The target is the toxin of the YafQ-DinJ toxin-antitoxin system.

Target sequence: MREVVLTASFKKDYKRLSRSGQHDMQRLQEVTTKLANDDFLDEKYRDHALIGNWQDCRECHIKPDWLLIYQLRENELILVRTGSHSDLF

Starting nanobody binder, numbered sequentially along the chain: QVQLQESGGGLVQPGGSLRLSCAASGFTISTEHMSWVRQAPGEGREWVSSITSTTRYIYYADSVKGRFTIARDNVKNTLYLLMDSLKSDDTAVYYCARLFIILGDSSWGQGTQVTVSS

The two are predicted to dock like this:
């Protein structure tokens, strides 16, 4: 399993979403566990590489309007941001 | 209130077996991502195993694959770790946790000591 590393921005996003009462943080935990173990994500998560200012980042969808932006390093999974499209873009 | 209570630890010989239990209250264990984590004296915490809530995938650390089994009993609201072929390297305090992988603020129990020595 890769070491999971949280950015400061991700920690802020996480606290905001968890306090809303409208986000099941267990969903984020499950996706994170799959990514950290190099497990394949189902097509519904629409996992893909980002371009431009998000070089070396990937995006997947916890739910249709709940995104996880992350990076894969040799031994690390870096959680960069999470939130809606409008929160992140 | 969310509470986790580990039990079932003890002293065993190398090659022995133990079953750890984690009784949960304040939430339903079947709807949660649950993990076992261990900490040897003077060491950091080491992830052992996880069971996911929605897809029921199970993951193990390489050091315990084929020897340990994670399971849950939804009727008793209890998580288990079945440990076989125990080695001295398995000596640690074992904790069950909710949300371990993402945050260091996961809910934890008090732990149960497992000691493997001849």
């Amino acid at each position: 399993m890769r070491e999971v590393v949280l950015t400061a921005s991700f920690k802020k996003d996480y606290k905001r979403l968890s306090r809303s009462g409208q986000h099941d943080m267990q969903r984020l935990q499950e996706v994170t566990t799959k990514l950290a173990n190099d497990d394949f994500l189902d097509e519904k998560y629409r996992d893909h590489a980002l371009i431009g200012n998000w070089q070396d980042c990937r995006e997947c969808h916890i739910k249709p309007d709940w995104l996880l932006i992350y990076q894969l390093r040799e031994n690390e999974l870096i959680l960069v941001r999470t939130g809606s499209h409008s929160d992140l873009f | 209130q969310v509470q986790l209570q580990e039990s079932g630890g003890g002293l065993v010989q190398p090659g022995g077996s133990l079953r750890l239990s984690c009784a949960a209250s304040g939430f339903t264990i079947s709807t949660e991502h649950m993990s076992w984590v261990r900490q040897a004296p003077g060491e950091g915490r080491e992830w052992v195993s996880s069971i996911t809530s929605t897809t029921r995938y199970i993951y193990y650390a390489d050091s315990v694959k084929g020897r340990f089994t994670i399971a849950r009993d939804n009727v008793k609201n209890t998580l288990y770790l079945l440990m076989d072929s125990l080695k001295s390297d398995d000596t640690a305090v074992y904790y069950c946790a909710r949300l371990f992988i993402i945050l260091g603020d996961s809910s934890w129990g008090q732990g149960t000591q497992v000691t493997v020595s001849s």

All structures and effects on binding here are computed predictions, not measurements.

Does changing threonine 55 to glutamate and isoleucine 101 to tyrosine make the binder stick better?

Prediction: No, modelled binding stays roughly where it was. Neither version settles into a reliable pose, so there are no contacts to interpret. The starting design remains the template, the best design so far, on which each round builds.

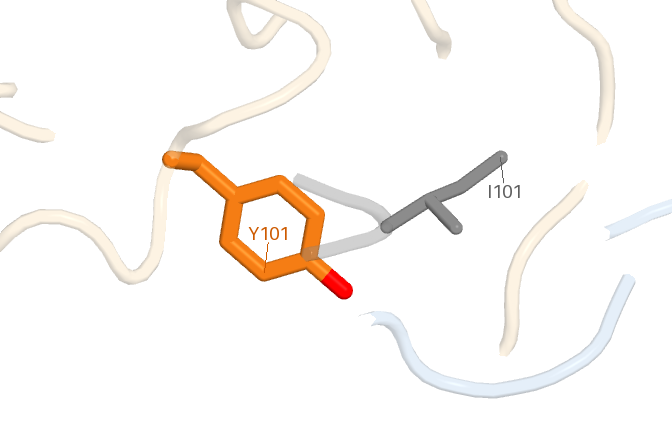
Isoleucine 101 to tyrosine, with the old binder overlaid on the new pose; close-ups show old side chains gray, new ones orange and nearby target residues (none here) blue. The close-ups each come from a single predicted structure, whose polar contacts are dashed; the text goes by what most predictions agree on, which may be fewer bonds.

Should you prioritize leucine 99 to isoleucine with phenylalanine 100 to asparagine?

Prediction: Yes, computed binding rises, and both replacements enter the template. A pose emerges in which these residues of CDR3, the third binding loop, graze the target's Gln29, with Asn100 also near its Tyr14. Such faint contacts hardly explain the gain.

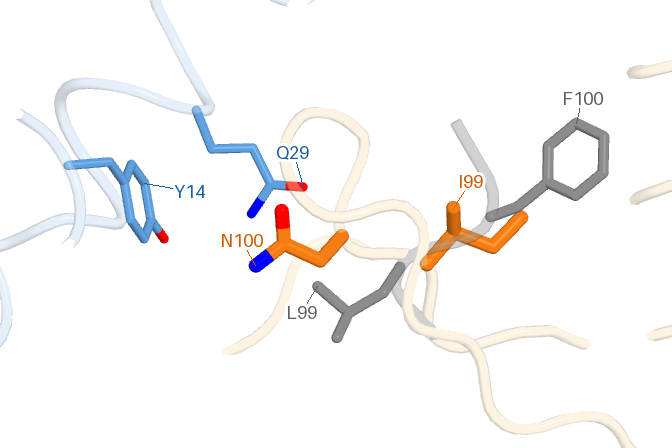
Leucine 99 to isoleucine and phenylalanine 100 to asparagine, overlaid on the new pose beside target Tyr14 and Gln29.

Is histidine 33 to leucine with arginine 56 to glycine likely to strengthen binding?

Prediction: Yes, likely, and both are kept. In CDR1, Leu33 rests against target Gln29 as histidine does, but gives up target Thr33. In CDR2, Gly56 loses a faint contact with target Glu30, while the binder's framework Trp47 gains packing against target Met1. The binder may sit more comfortably, though neither replacement can be credited alone.

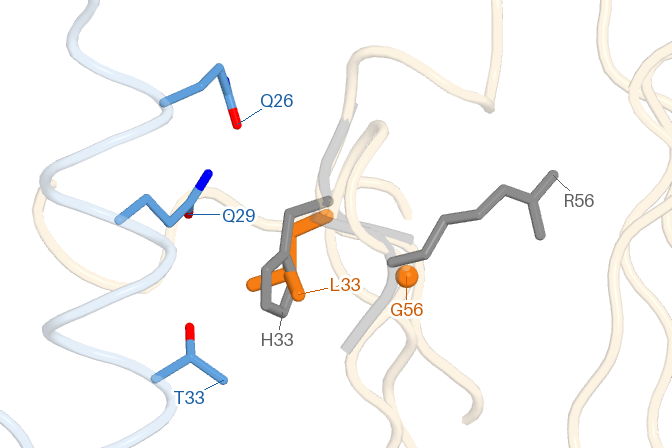
Histidine 33 to leucine and arginine 56 to glycine, with target Gln26, Gln29 and Thr33.

If you try threonine 54 to tyrosine, what outcome do you anticipate?

Prediction: Essentially no change in expected binding, so the template stands. The CDR2 threonine skims target Glu30, and the larger ring only brushes target Asp24, Gln26 and Glu30, apparently adding reach without real packing.

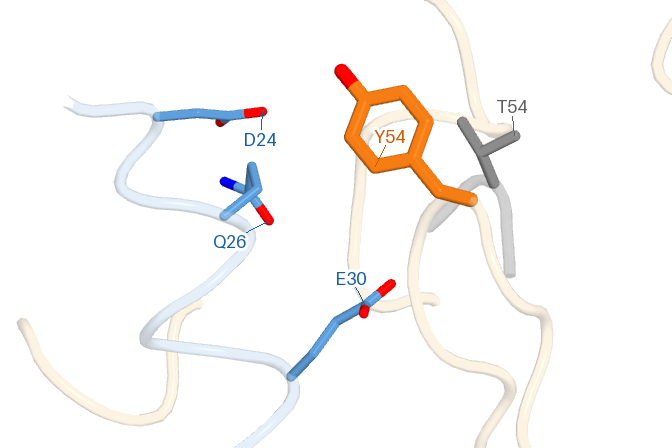
Threonine 54 to tyrosine, near target Asp24, Gln26 and Glu30.

Is the interaction likely to be reinforced by isoleucine 102 to phenylalanine?

Prediction: Yes, likely reinforced, and Phe102 joins the template. This CDR3 side chain still nestles among target Tyr14, Phe10, Leu28, Gln29, Thr32 and Leu79, though it leaves Leu6. An aromatic ring plausibly fills this largely hydrophobic pocket better. The binder's Ile99 also gains a backbone hydrogen bond to target Gln29.

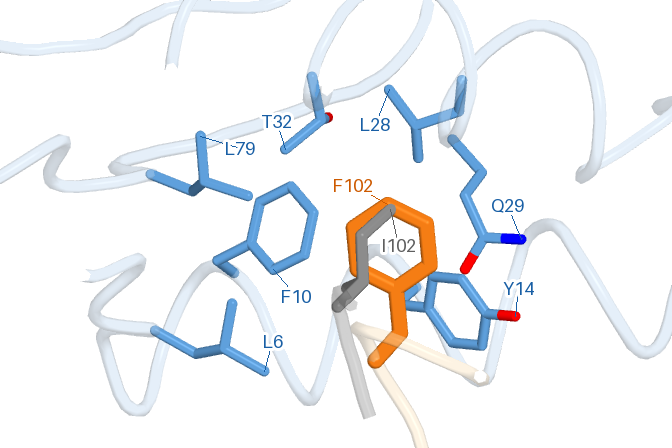
Isoleucine 102 to phenylalanine, among target Leu6, Phe10, Tyr14, Leu28 and Leu79.

Does isoleucine 101 to leucine help the binder hold the target?

Prediction: Yes, it improves modelled binding and is carried forward. This CDR3 residue keeps its backbone hydrogen bond to target Gln29 and its packing against Gln29 and Thr32, while losing target Val4. The contacts do not explain the gain; leucine's shape may simply fit with less strain.

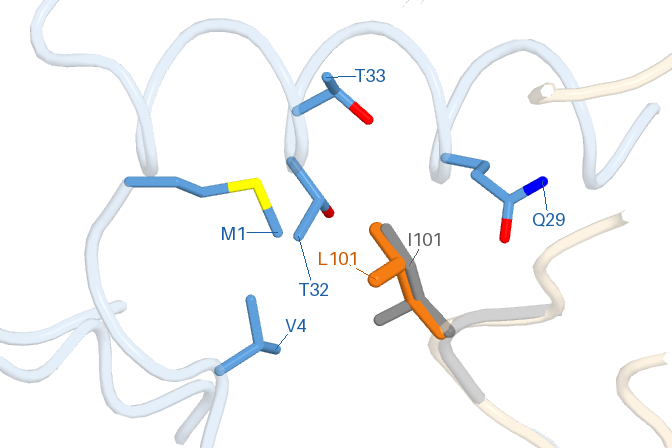
Isoleucine 101 to leucine, with target Val4, Gln29 and Thr32.

Does threonine 54 to leucine deserve priority?

Prediction: Not particularly; computed binding is about the same, and the template keeps threonine. Where threonine now has no lasting contact, leucine lies against target Arg27 and Glu30. Binder Ser53 gains a hydrogen bond to target Gln26, and binder Thr55 a backbone one to target Glu30. Added contacts evidently need not mean a better design.

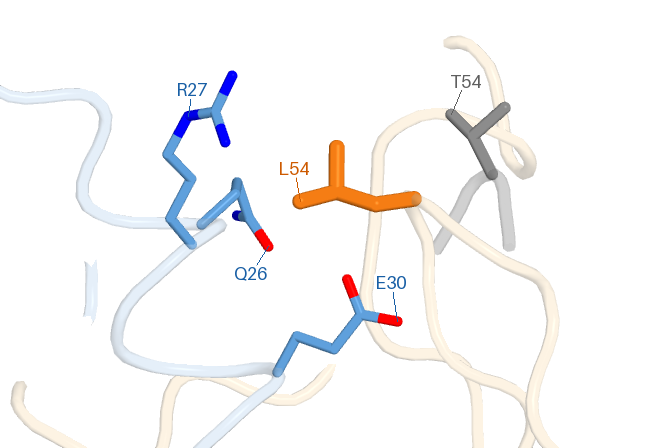
Threonine 54 to leucine, beside target Gln26, Arg27 and Glu30.

Is leucine 33 to serine with asparagine 100 to histidine likely to tighten binding?

Prediction: No, it probably weakens it greatly, and the pair is dropped. In the template, Leu33 packs against target Gln29 and Asn100 grazes it; the variant cannot be placed reliably. Losing leucine's nonpolar bulk may be responsible, but so may the histidine.

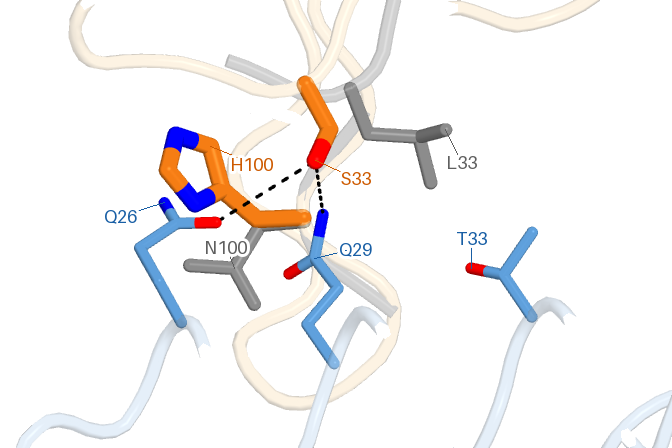
Leucine 33 to serine and asparagine 100 to histidine, with target Gln26, Gln29 and Thr33.

What do you expect from combining tyrosine 57 to arginine, tyrosine 59 to phenylalanine, leucine 101 to valine and leucine 103 to phenylalanine?

Prediction: A steep decline in expected binding, so none is kept. The pose becomes uncertain. In the template, Tyr57 meets target Glu30 and Lys34, Tyr59 hydrogen-bonds to target Asp39, Leu101 covers target Gln29 and Thr32, and Leu103 meets target Tyr14. Phe59 lacks the hydroxyl that presumably makes that bond, but any of these replacements could contribute.

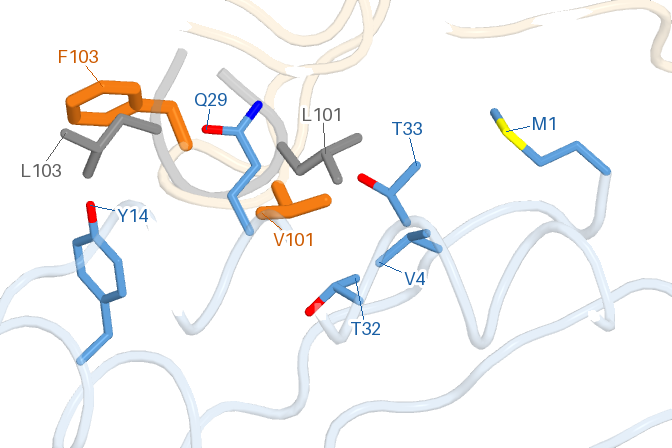
Leucine 101 to valine and leucine 103 to phenylalanine, with target Tyr14, Gln29 and Thr32.

Is the interaction reinforced by leucine 33 to arginine with tyrosine 59 to leucine?

Prediction: No, likely severely undermined, and the template stands. Arg33 stays against target Gln29 and hydrogen-bonds to target Thr33. Leu59 keeps target Thr33 and Asn37 and reaches Met1, but loses Lys34 and the Asp39 bond. Binder Ile99 also loses its backbone bond to target Gln29. These losses may outweigh the new contacts made by binder Ser53, Thr55 and Tyr57.

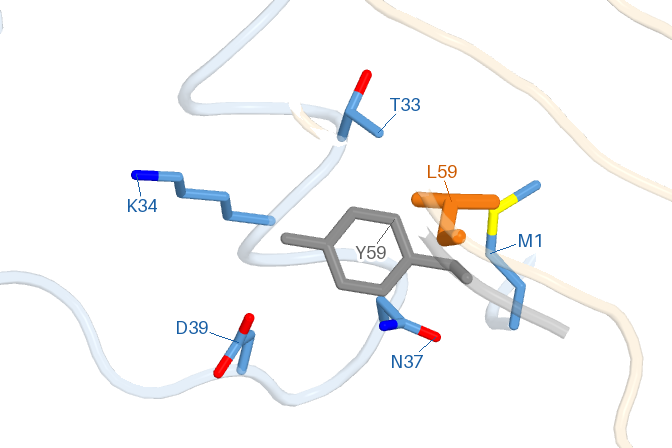
Tyrosine 59 to leucine, with target Met1, Thr33, Lys34, Asn37 and Asp39.

Does the binder stick better with leucine 33 to aspartate and threonine 52 to arginine?

Prediction: No, modelled binding is far worse, and neither is retained. The template's Leu33 and Thr52 press against target Gln29 and Thr33 respectively, whereas the variant finds no dependable pose. Charged groups are costly to bury, which may make them unsuitable here.

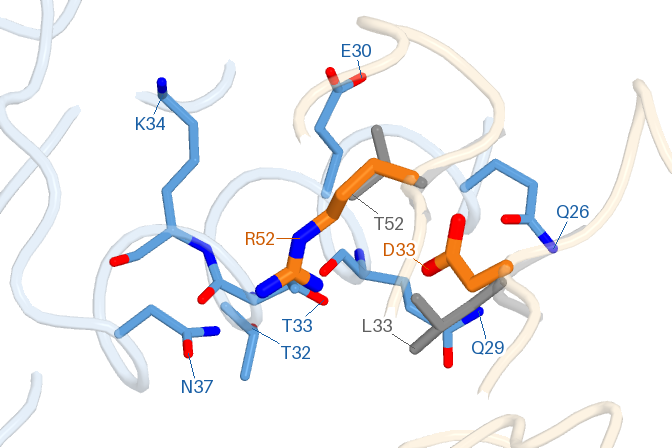
Leucine 33 to aspartate and threonine 52 to arginine, overlaid on the earlier pose near target Gln29, Glu30 and Thr33.

Should you prioritize leucine 33 to tryptophan with tyrosine 57 to isoleucine?

Prediction: No, computed binding falls sharply, leaving the template unchanged. Trp33 spreads from target Gln29 onto Glu30, while Ile57 loses tyrosine's contacts with target Glu30 and Lys34. Binder Trp47 and Ser53 gain contacts, but Thr52 leaves target Thr33, and Tyr59 leaves target Thr33 and Asn37. The pair seems to displace part of CDR2.

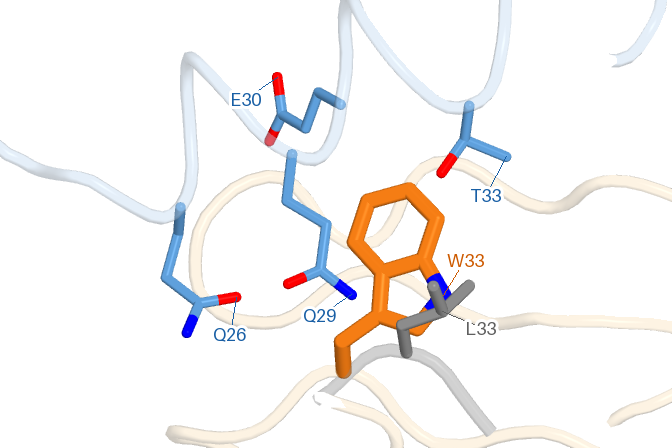
Leucine 33 to tryptophan, with target Gln26, Gln29, Glu30 and Thr33.

Are threonine 31 to glycine, serine 53 to glycine, threonine 54 to leucine and tyrosine 57 to serine together likely to strengthen binding?

Prediction: Yes, likely, and all enter the template. Binder positions 31 and 53 still only skim the target. Leu54 now packs along target Gln26, Arg27 and Glu30, and both it and binder Thr55 gain backbone hydrogen bonds to Glu30. Ser57 trades ring packing for a hydrogen bond to target Lys34. Since Leu54 alone is neutral, the gain seems to need at least one companion; perhaps the flexible glycines let the loops settle.

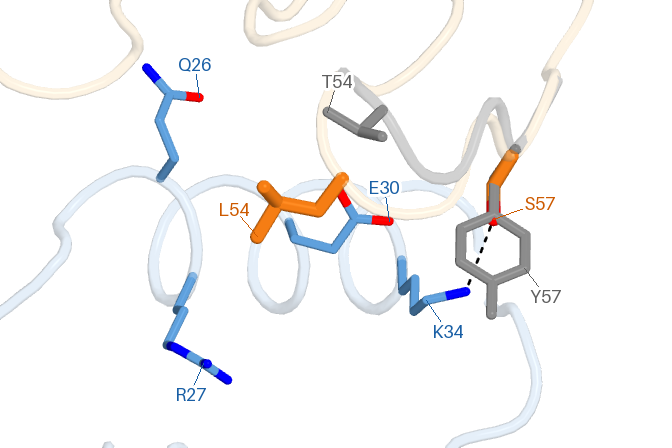
Tyrosine 57 to serine and threonine 54 to leucine, with target Gln26, Arg27, Glu30 and Lys34.

If you try glutamate 32 to asparagine, what do you anticipate?

Prediction: Essentially no change in expected binding, and Glu32 stays. This CDR1 residue's hydrogen bond to target Gln26 fades to a light touch, suggesting that the bond contributes little.

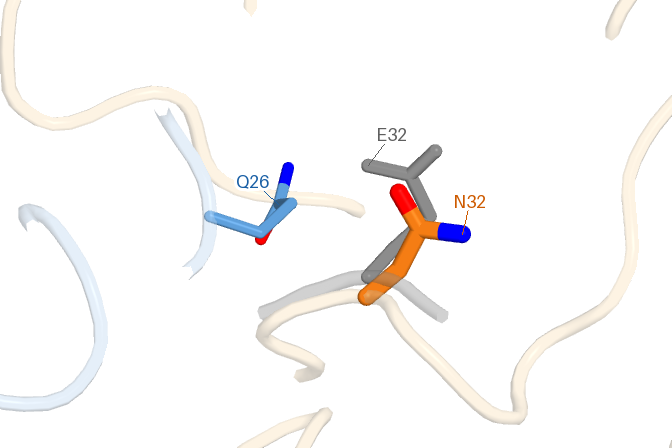
Glutamate 32 to asparagine, beside target Gln26.

Is threonine 52 to tyrosine with phenylalanine 102 to tryptophan likely to reinforce the interaction?

Prediction: No, it is likely badly undermined, and both are discarded. No trustworthy pose remains. The template's Thr52 hydrogen-bonds to target Glu30 and fits against Glu30 and Thr33, while its Phe102 occupies the hydrophobic pocket. Either site may lack room for a larger side chain.

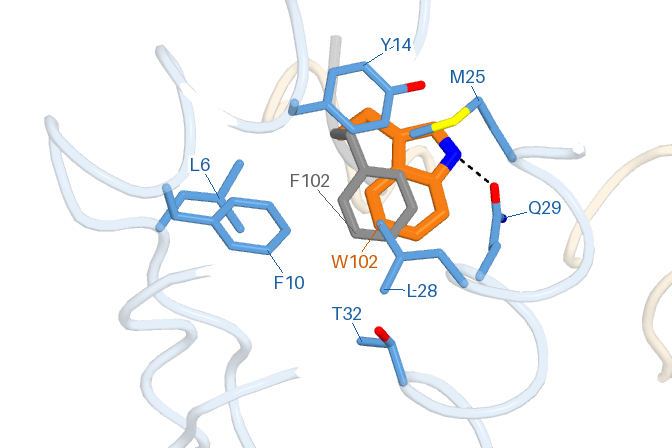
Phenylalanine 102 to tryptophan, among target Leu6, Phe10, Tyr14, Met25 and Leu28.

Does threonine 55 to serine make the binder stick better?

Prediction: No, modelled binding holds about level, and the template keeps Thr55. Serine loses some packing against target Glu30 but preserves the backbone and side-chain hydrogen bonding, so threonine's methyl group appears dispensable.

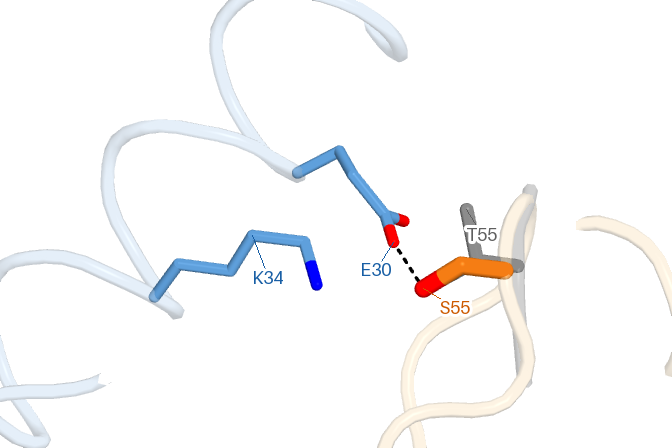
Threonine 55 to serine, with target Glu30 and Lys34.

Should you prioritize leucine 103 to threonine with glycine 104 to aspartate?

Prediction: Yes, computed binding rises, and both CDR3 replacements are kept. Thr103 leans on target Tyr14 as leucine does, and binder position 104 has no persistent target contact before or after. The contacts leave this gain unexplained.

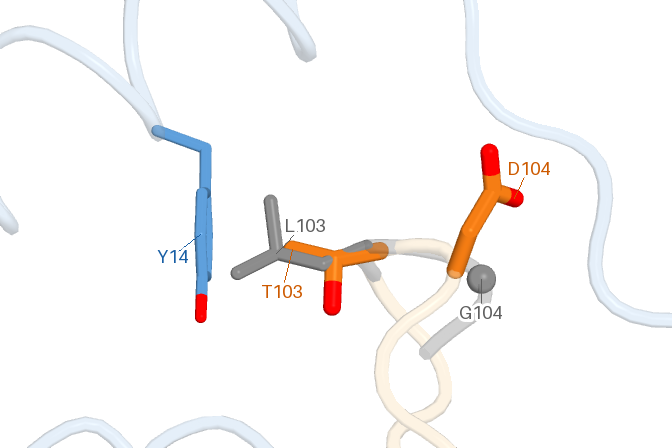
Leucine 103 to threonine and glycine 104 to aspartate, with target Tyr14.

This design is the best overall, with a confidently modelled interface and far better predicted binding than the start: QVQLQESGGGLVQPGGSLRLSCAASGFTISGELMSWVRQAPGEGREWVSSITGLTGSIYYADSVKGRFTIARDNVKNTLYLLMDSLKSDDTAVYYCARINLFTDDSSWGQGTQVTVSS

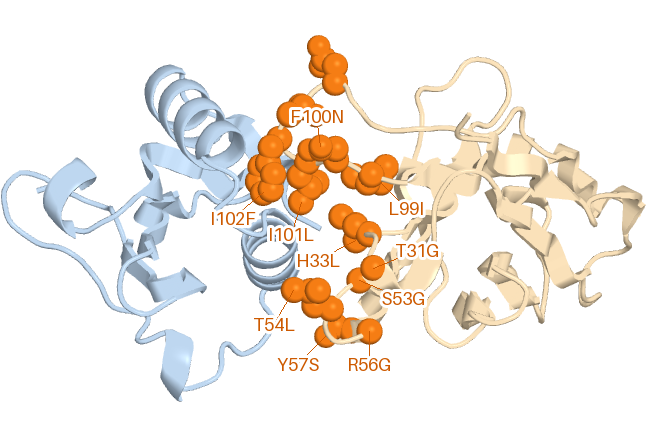
The final complex, with the target pale blue, the binder pale orange and side chains that differ from the start as orange spheres.

The predictions favor a binder that sets Phe102 into the target's pocket of Phe10, Tyr14, Leu28 and Leu79, supported by the nonpolar Ile99 and Leu101 with their backbone bonds to target Gln29. They favor a medium-sized nonpolar residue, Leu33, against that same glutamine. In CDR2 they favor small hydroxyl-bearing side chains at 52, 55 and 57 for bonding to target Glu30 and Lys34, Leu54 along the target helix when accompanied by small neighbors, and Tyr59 reaching target Asp39.

They disfavor combinations that put serine, tryptophan or a charged residue at binder position 33, enlarge Thr52 or Phe102, or remove Tyr59. Each of these appears only alongside other replacements, so they are risks to avoid rather than isolated causes.